Editing a nanobody against S23 ribosomal protein

The target was S23 ribosomal protein: MADVIRNYRDLKVWQAAMALAEAVYKASDSFPNSEIYGLTSQMRRASVSIASNIAEGFGRDSNGVFVQFLRVAQGSLKELETQILLACRVGVCPTENETELLRRCEEIGKMLRSLIRAVQAKQSSE

The starting binder was a nanobody of 123 residues: EVQLVESGGGLVQPGRSLTLSCAASGFDFEDYYMGWYRQAPGKQRELVAAIFSGTIEYADSVKGRFTISRDNAKNSIYLQMNSLRPEDTALYYCAKFVWLAPSSRTEPLNVYWGQGTQVTVSS

Predicted complex (target, then binder):
Amino acid sequence: MADVIRNYRDLKVWQAAMALAEAVYKASDSFPNSEIYGLTSQMRRASVSIASNIAEGFGRDSNGVFVQFLRVAQGSLKELETQILLACRVGVCPTENETELLRRCEEIGKMLRSLIRAVQAKQSSE
Amino acid sequence: EVQLVESGGGLVQPGRSLTLSCAASGFDFEDYYMGWYRQAPGKQRELVAAIFSGTIEYADSVKGRFTISRDNAKNSIYLQMNSLRPEDTALYYCAKFVWLAPSSRTEPLNVYWGQGTQVTVSS
Repeated sequence: MADVIRNYRDLKVWQAAMALAEAVYKASDSFPNSEIYGLTSQMRRASVSIASNIAEGFGRDSNGVFVQFLRVAQGSLKELETQILLACRVGVCPTENETELLRRCEEIGKMLRSLIRAVQAKQSSE
Repeated sequence: EVQLVESGGGLVQPGRSLTLSCAASGFDFEDYYMGWYRQAPGKQRELVAAIFSGTIEYADSVKGRFTISRDNAKNSIYLQMNSLRPEDTALYYCAKFVWLAPSSRTEPLNVYWGQGTQVTVSS
């Protein structure tokens, strides 16, 4: 008999979002001090928000509410992607770090899209 | 419309190899787990292998003998089956699904099945 997922920490998408946040902290640790209250702070906040919203939505035990939080996570993911791209354009983030961070964002984006579609299909069937 | 077309099944002798292919269309291929299930006569359908991005899962009974691979450019997955045994005889299905916490103990969501391709291992 298959186990029921009872802890958001078992979710693959949450684990990937936590790993992305760790990578953002490591990459931004080398940013100039002039960015402490700029891109460093903004990117770290956006990255933490992705994992936080996945976890909060899962804890609500409502499919409709879960989708709402997953959509917020999608928004935070796009915000972070924009900040990564900008950081590279302005010379704050090296190209190799940009490539790895965007790869992680793409993977999470795939998981969020298919998860939202799956949860919405269950919600529609009531 | 979602289509999964399996190929590569056949009759083979024990110890030999076979490669299964599955061509997918009608959905955003990269967003989903893809995998192979099999159903032997009188038995329940069981997951054999699954792949998503950098994550691969195998049933214990096939570890070390089977290899799943994925080509996103061709919207295809493959199952290389080596050292085939009579107990591998089954109808093999390509599948598309969402899998929140991959493990042998959790069920995937929204599984869509192909028509299957028969693999028969017999002397």

The site was mostly helical. In the starting model, the binder's first two binding loops, CDR1 and CDR2, lay against a target helix carrying Lys110, Met111, Arg113, Ser114 and Arg117. The long CDR3 reached from that helix to the target's N-terminal region, around Leu11 and Lys12. Residues are numbered sequentially along each chain, without an antibody scheme. All structures and binding outcomes here were computed, and none was tested by experiment.

1. The first design changed binder aspartate 31 to tyrosine, phenylalanine 52 to isoleucine and asparagine 110 to aspartate. Asp31 had formed salt bridges with target Arg113 and Arg117, Phe52 had rested on target Lys110 and Met111, and Asn110 had touched target Ala118. Predicted binding deteriorated sharply relative to the parent sequence, meaning the best design so far, and no reliable binding pose emerged. Lost charge pairs and lost aromatic packing were both plausible causes, but no single edit could be blamed.

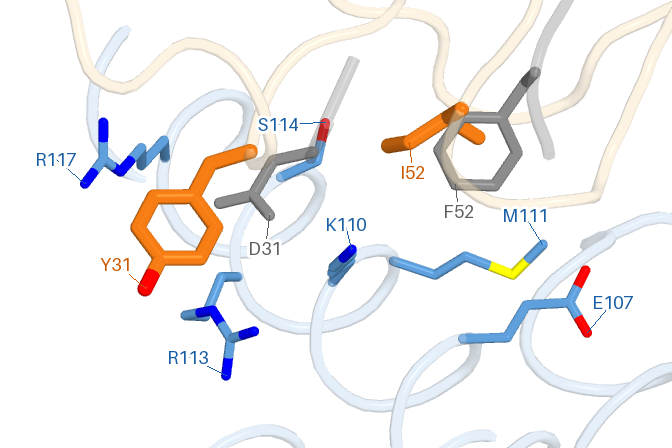
Aspartate 31 to tyrosine and phenylalanine 52 to isoleucine near target Lys110, Met111, Arg113 and Arg117, with old side chains gray, new ones orange and target residues blue. Dashes in these pictures mark polar contacts in a single prediction; the text goes by what most predictions agree on, which may be fewer bonds.

2. In CDR3, proline 102 to valine replaced a residue that lay against target Lys12. The edit raised predicted affinity and was carried forward. Val102 kept that contact and added a backbone-to-backbone hydrogen bond with target Asp10, while binder Tyr33 and Trp99 also settled against target Lys12. Proline lacks a backbone NH, so supplying one probably helped the loop pair with the target's main chain.

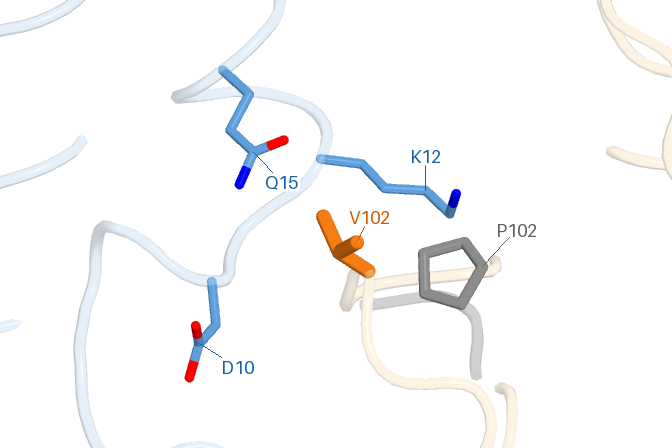
Proline 102 to valine beside target Asp10, Lys12 and Gln15.

3. Threonine 106 to aspartate altered a CDR3 residue that leaned on target Ile5. Modelled affinity was neither clearly raised nor lowered, and the parent sequence stayed. Asp106 only grazed target Ala2, which suggested that the contact with Ile5 had been worth little.

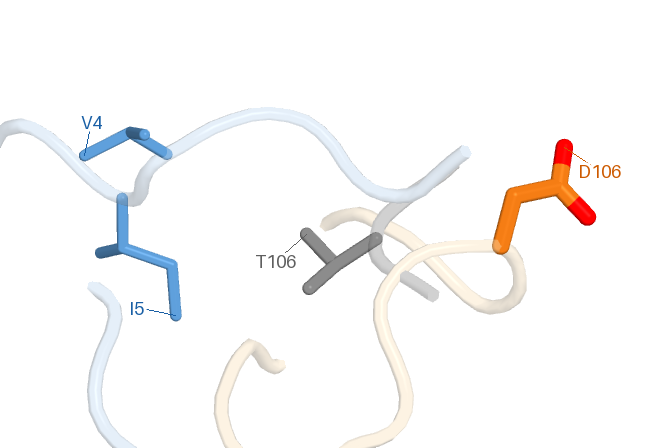
Threonine 106 to aspartate near target Val4 and Ile5.

4. Phenylalanine 52 to glutamine exchanged the CDR2 ring covering target Lys110 and Met111 for a polar amide. The predicted result was a large loss relative to the parent sequence. The binder could not be placed with confidence. Methionine and the hydrocarbon stem of lysine make a greasy surface, which probably suited a broad ring much better than a flexible amide.

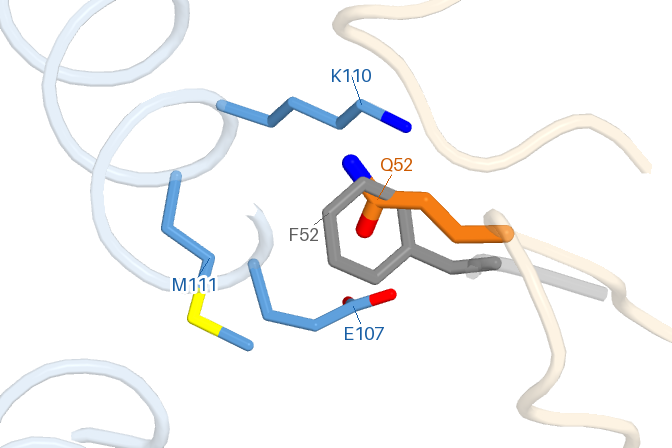
Phenylalanine 52 to glutamine with target Glu107, Lys110 and Met111.

5. Valine 102 to isoleucine enlarged the binder residue that bonded to the backbone of target Asp10 and touched target Lys12. This worsened computed binding and was dropped. Ile102 retained both interactions and also reached target Gln15, so the contacts did not explain the decline.

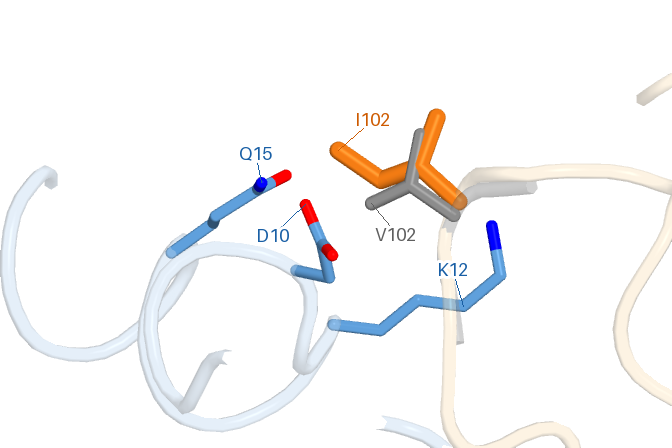
Valine 102 to isoleucine beside target Asp10, Lys12 and Gln15.

6. This design combined binder threonine 55 to asparagine, leucine 109 to tyrosine and asparagine 110 to aspartate. Thr55 had only brushed target Glu107, Leu109 had skimmed target Ala118 and Lys122, and Asn110 had sat against that same alanine. Relative to the parent sequence, predicted binding improved, and all three edits were kept. In CDR2, Asn55 made a hydrogen bond to target Glu107. In CDR3, Tyr109 spread over target Leu115, Ala118, Val119 and Lys122, while Asp110 stayed on Ala118. Fuller coverage of this largely nonpolar patch and the new hydrogen bond may both have helped, but their shares could not be separated.

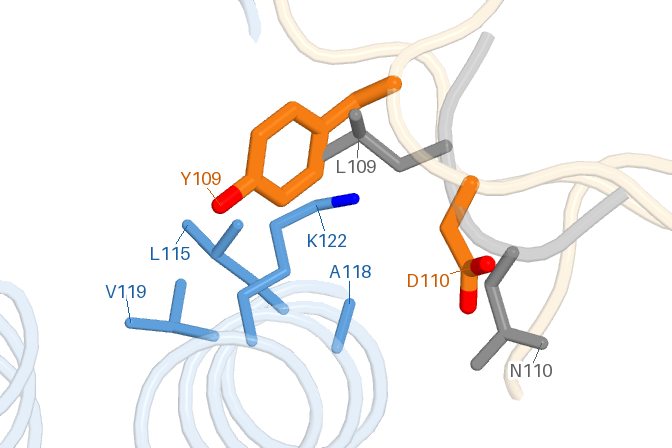
Leucine 109 to tyrosine and asparagine 110 to aspartate against target Leu115, Ala118, Val119 and Lys122.

7. Leucine 100 to alanine shortened a CDR3 residue that nestled against target Leu11 and Leu115 and shared a backbone hydrogen bond with target Lys12. The edit greatly lowered predicted affinity. Ala100 made only glancing contact with target Ile5 and Leu11. Elsewhere, binder Asp31 lost its packing against target Lys110, as did binder Tyr109 against target Val119. The leucine seemed to be a hydrophobic anchor spanning the two parts of the site.

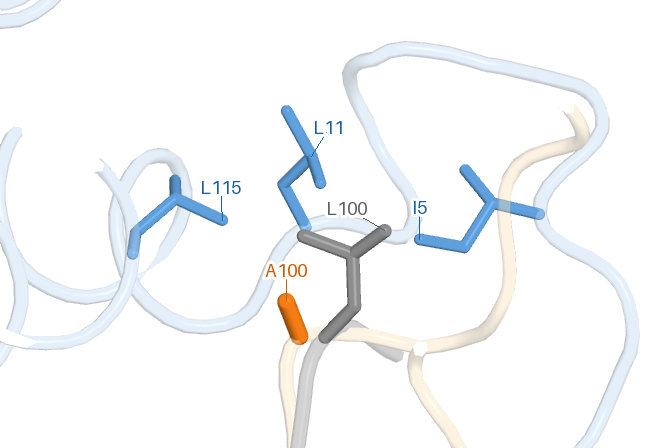
Leucine 100 to alanine with target Ile5, Leu11 and Leu115.

8. Threonine 106 to aspartate returned, now in a parent sequence whose Thr106 had no lasting contact with the target. Modelled affinity was raised, and the edit was retained. Asp106 had no consistent partner either, but binder Val102 and Ser103 gained backbone hydrogen bonds to target Asp10, while binder Ser53 eased away from target Glu107. The benefit was probably indirect, through the shape of CDR3. Since the same edit had been neutral in design 3, it apparently depended on the edits adopted in between.

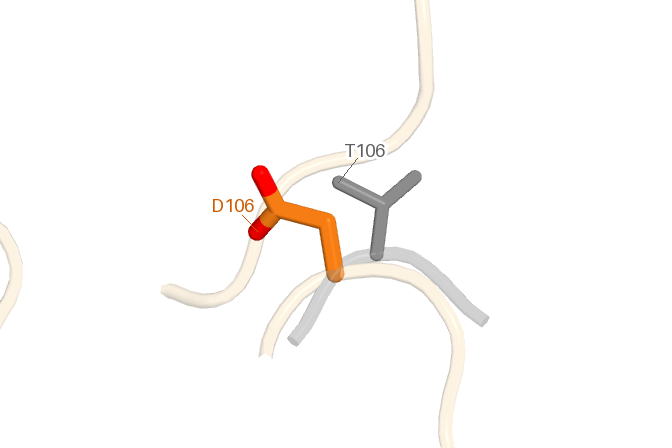
Threonine 106 to aspartate, with no target residue near enough to be drawn.

9. Valine 98 to glutamine changed a CDR3 residue tucked against target Ser114 and Leu115. For computed binding, the result was a heavy loss against the parent sequence. No convincing complex was found. A longer, polar side chain may have been hard to accommodate where compact valine had met the helix.

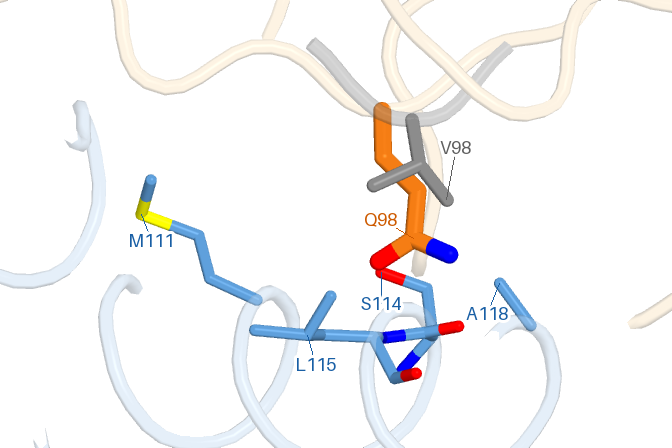
Valine 98 to glutamine, laid onto the parent's pose, near target Met111, Ser114, Leu115 and Ala118.

10. Leucine 100 to tyrosine put an aromatic ring at the binder position that contacted target Leu11, Lys12 and Leu115. This made expected binding far worse and left the pose uncertain. Together with the alanine design, it suggested a close fit around leucine, with alanine too small and tyrosine too bulky or polar.

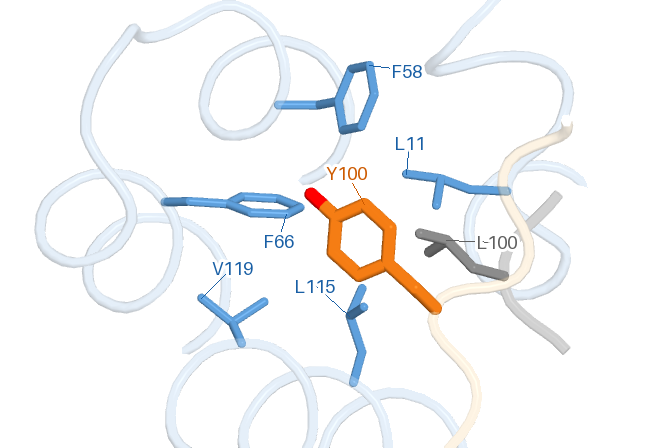
Leucine 100 to tyrosine among target Leu11, Phe58, Phe66, Leu115 and Val119.

11. Tyrosine 109 to threonine replaced the binder ring lying across target Leu115, Ala118, Val119 and Lys122. Relative to the parent sequence, predicted binding deteriorated severely, with no dependable pose. Threonine was probably too short to cover the patch. This supported a role for Tyr109, though it did not show that tyrosine alone had produced the gain in design 6.

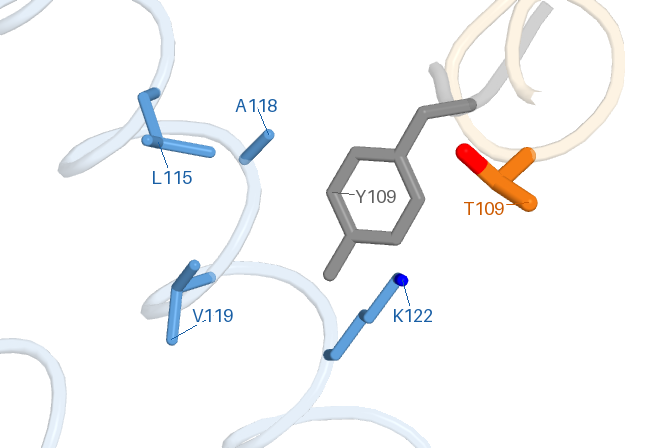
Tyrosine 109 to threonine beside target Leu115, Ala118, Val119 and Lys122.

12. Valine 102 to isoleucine was tried on the updated parent sequence, where Val102 touched target Asp10 and Lys12 and was hydrogen bonded to Asp10. The edit left predicted affinity about unchanged and was not adopted. Ile102 preserved those interactions and added contacts with target Leu11 and Gln15. As in design 5, touching more brought no benefit, perhaps because this position contributed mainly through its backbone.

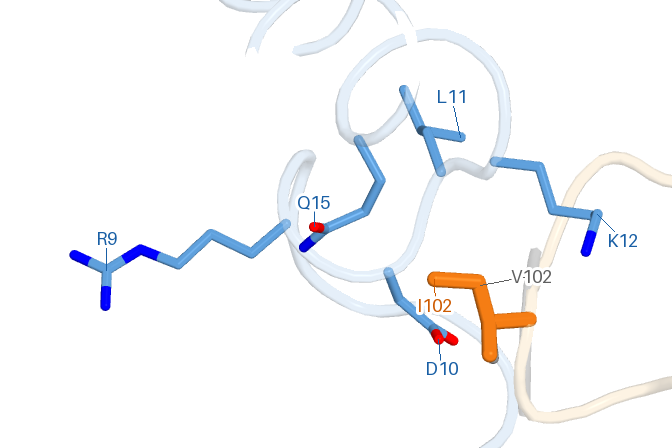
Valine 102 to isoleucine with target Asp10, Leu11, Lys12 and Gln15.

13. Aspartate 31 to tryptophan changed the CDR1 residue that paired with target Arg113 and Arg117, touched target Lys110 and made a backbone hydrogen bond to target Ser114. Modelled affinity was lowered far below that of the parent sequence, and the binder's placement became unreliable. A bulky neutral ring could not replace the salt bridges, a likely cause that also fitted the tyrosine in design 1.

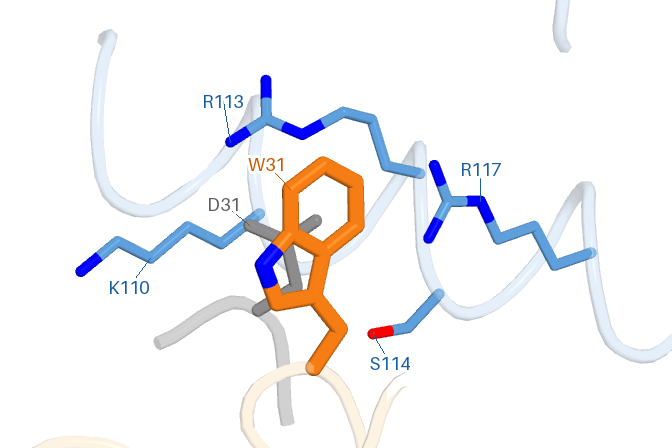
Aspartate 31 to tryptophan near target Lys110, Arg113, Ser114 and Arg117.

14. Three binder edits came together: glutamate 30 to glutamine, tyrosine 32 to tryptophan and tryptophan 99 to asparagine. Glu30 had formed a salt bridge with target Lys110, Tyr32 had rested on target Ser114, and Trp99 had flanked target Lys12. The predicted result was a steep loss in binding, without a trustworthy pose. The missing charge, crowding at position 32 or reduced packing at position 99 could each have contributed.

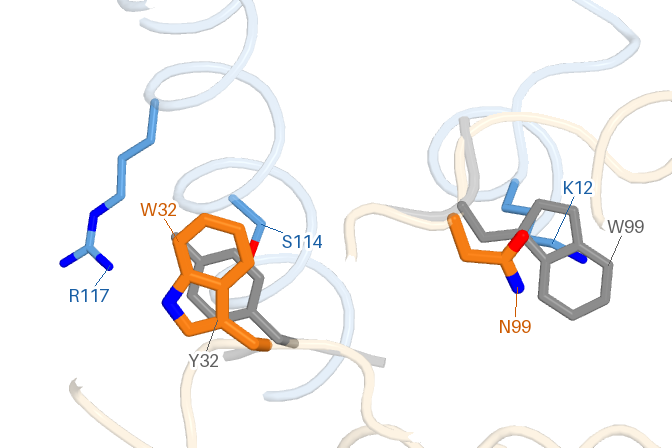
Tryptophan 99 to asparagine and tyrosine 32 to tryptophan with target Lys12, Ser114 and Arg117.

15. This design changed binder glutamate 30 to aspartate, phenylalanine 52 to leucine and serine 53 to arginine. Glu30 had paired with target Lys110, Phe52 had covered target Glu107, Lys110 and Met111, and Ser53 had lightly touched target Arg103, Glu107 and Lys110. The combination greatly worsened computed binding and gave no credible complex. Losing the ring fitted the other results at position 52, although the shorter acid, or an arginine beside positive target residues, might also have hurt.

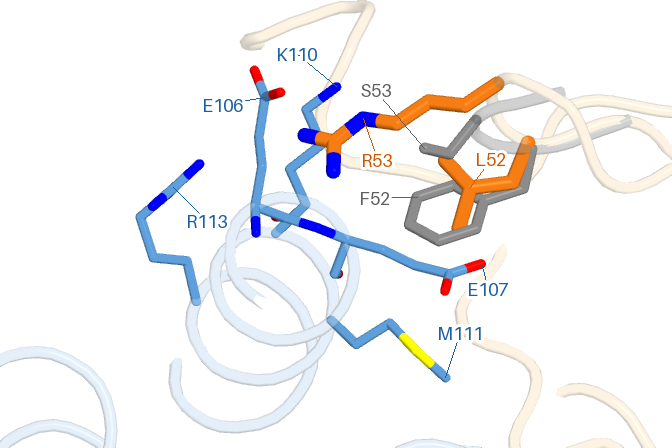
Phenylalanine 52 to leucine and serine 53 to arginine, laid onto the parent's pose, near target Glu107, Lys110 and Met111.

The best overall was design 8: EVQLVESGGGLVQPGRSLTLSCAASGFDFEDYYMGWYRQAPGKQRELVAAIFSGNIEYADSVKGRFTISRDNAKNSIYLQMNSLRPEDTALYYCAKFVWLAVSSRDEPYDVYWGQGTQVTVSS

It carried threonine 55 to asparagine, proline 102 to valine, threonine 106 to aspartate, leucine 109 to tyrosine and asparagine 110 to aspartate. Its predicted binding was far better than that of the start, and its interface was modelled with confidence.

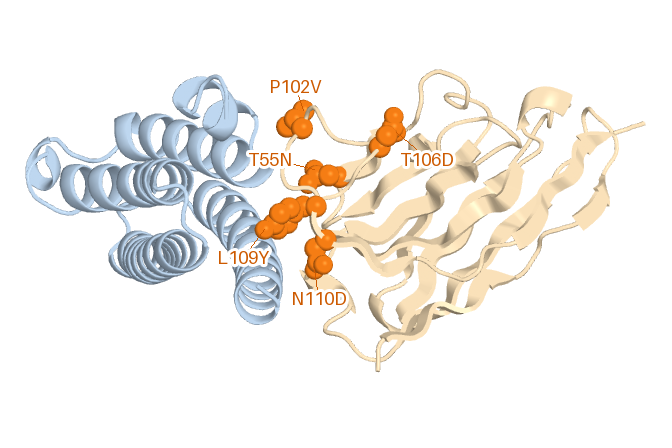
The whole final complex, with the target pale blue, the binder pale orange and side chains that differ from the start as orange spheres.

Against this target, the predictions favored acidic residues facing the positive charges of the helix. Binder Asp31 met target Arg113 and Arg117, supported by binder Asp28 and Glu30. They also favored well-fitted nonpolar packing: an aromatic Phe52 over target Lys110 and Met111, a compact Val98 against target Ser114 and Leu115, Leu100 between target Leu11 and Leu115, and a broad Tyr109 around target Ala118 and Val119.

Near target Asp10, the models preferred a binder backbone able to hydrogen bond, with valine sufficient at position 102. Binder Asp106 helped only in the later background, and binder Asn55 and Asp110 were never tested alone. The edits to avoid, by these predictions, were a bulky neutral residue at binder position 31, loss of the ring at 52 or 109, a longer polar residue at 98, and a much smaller or larger side chain at 100.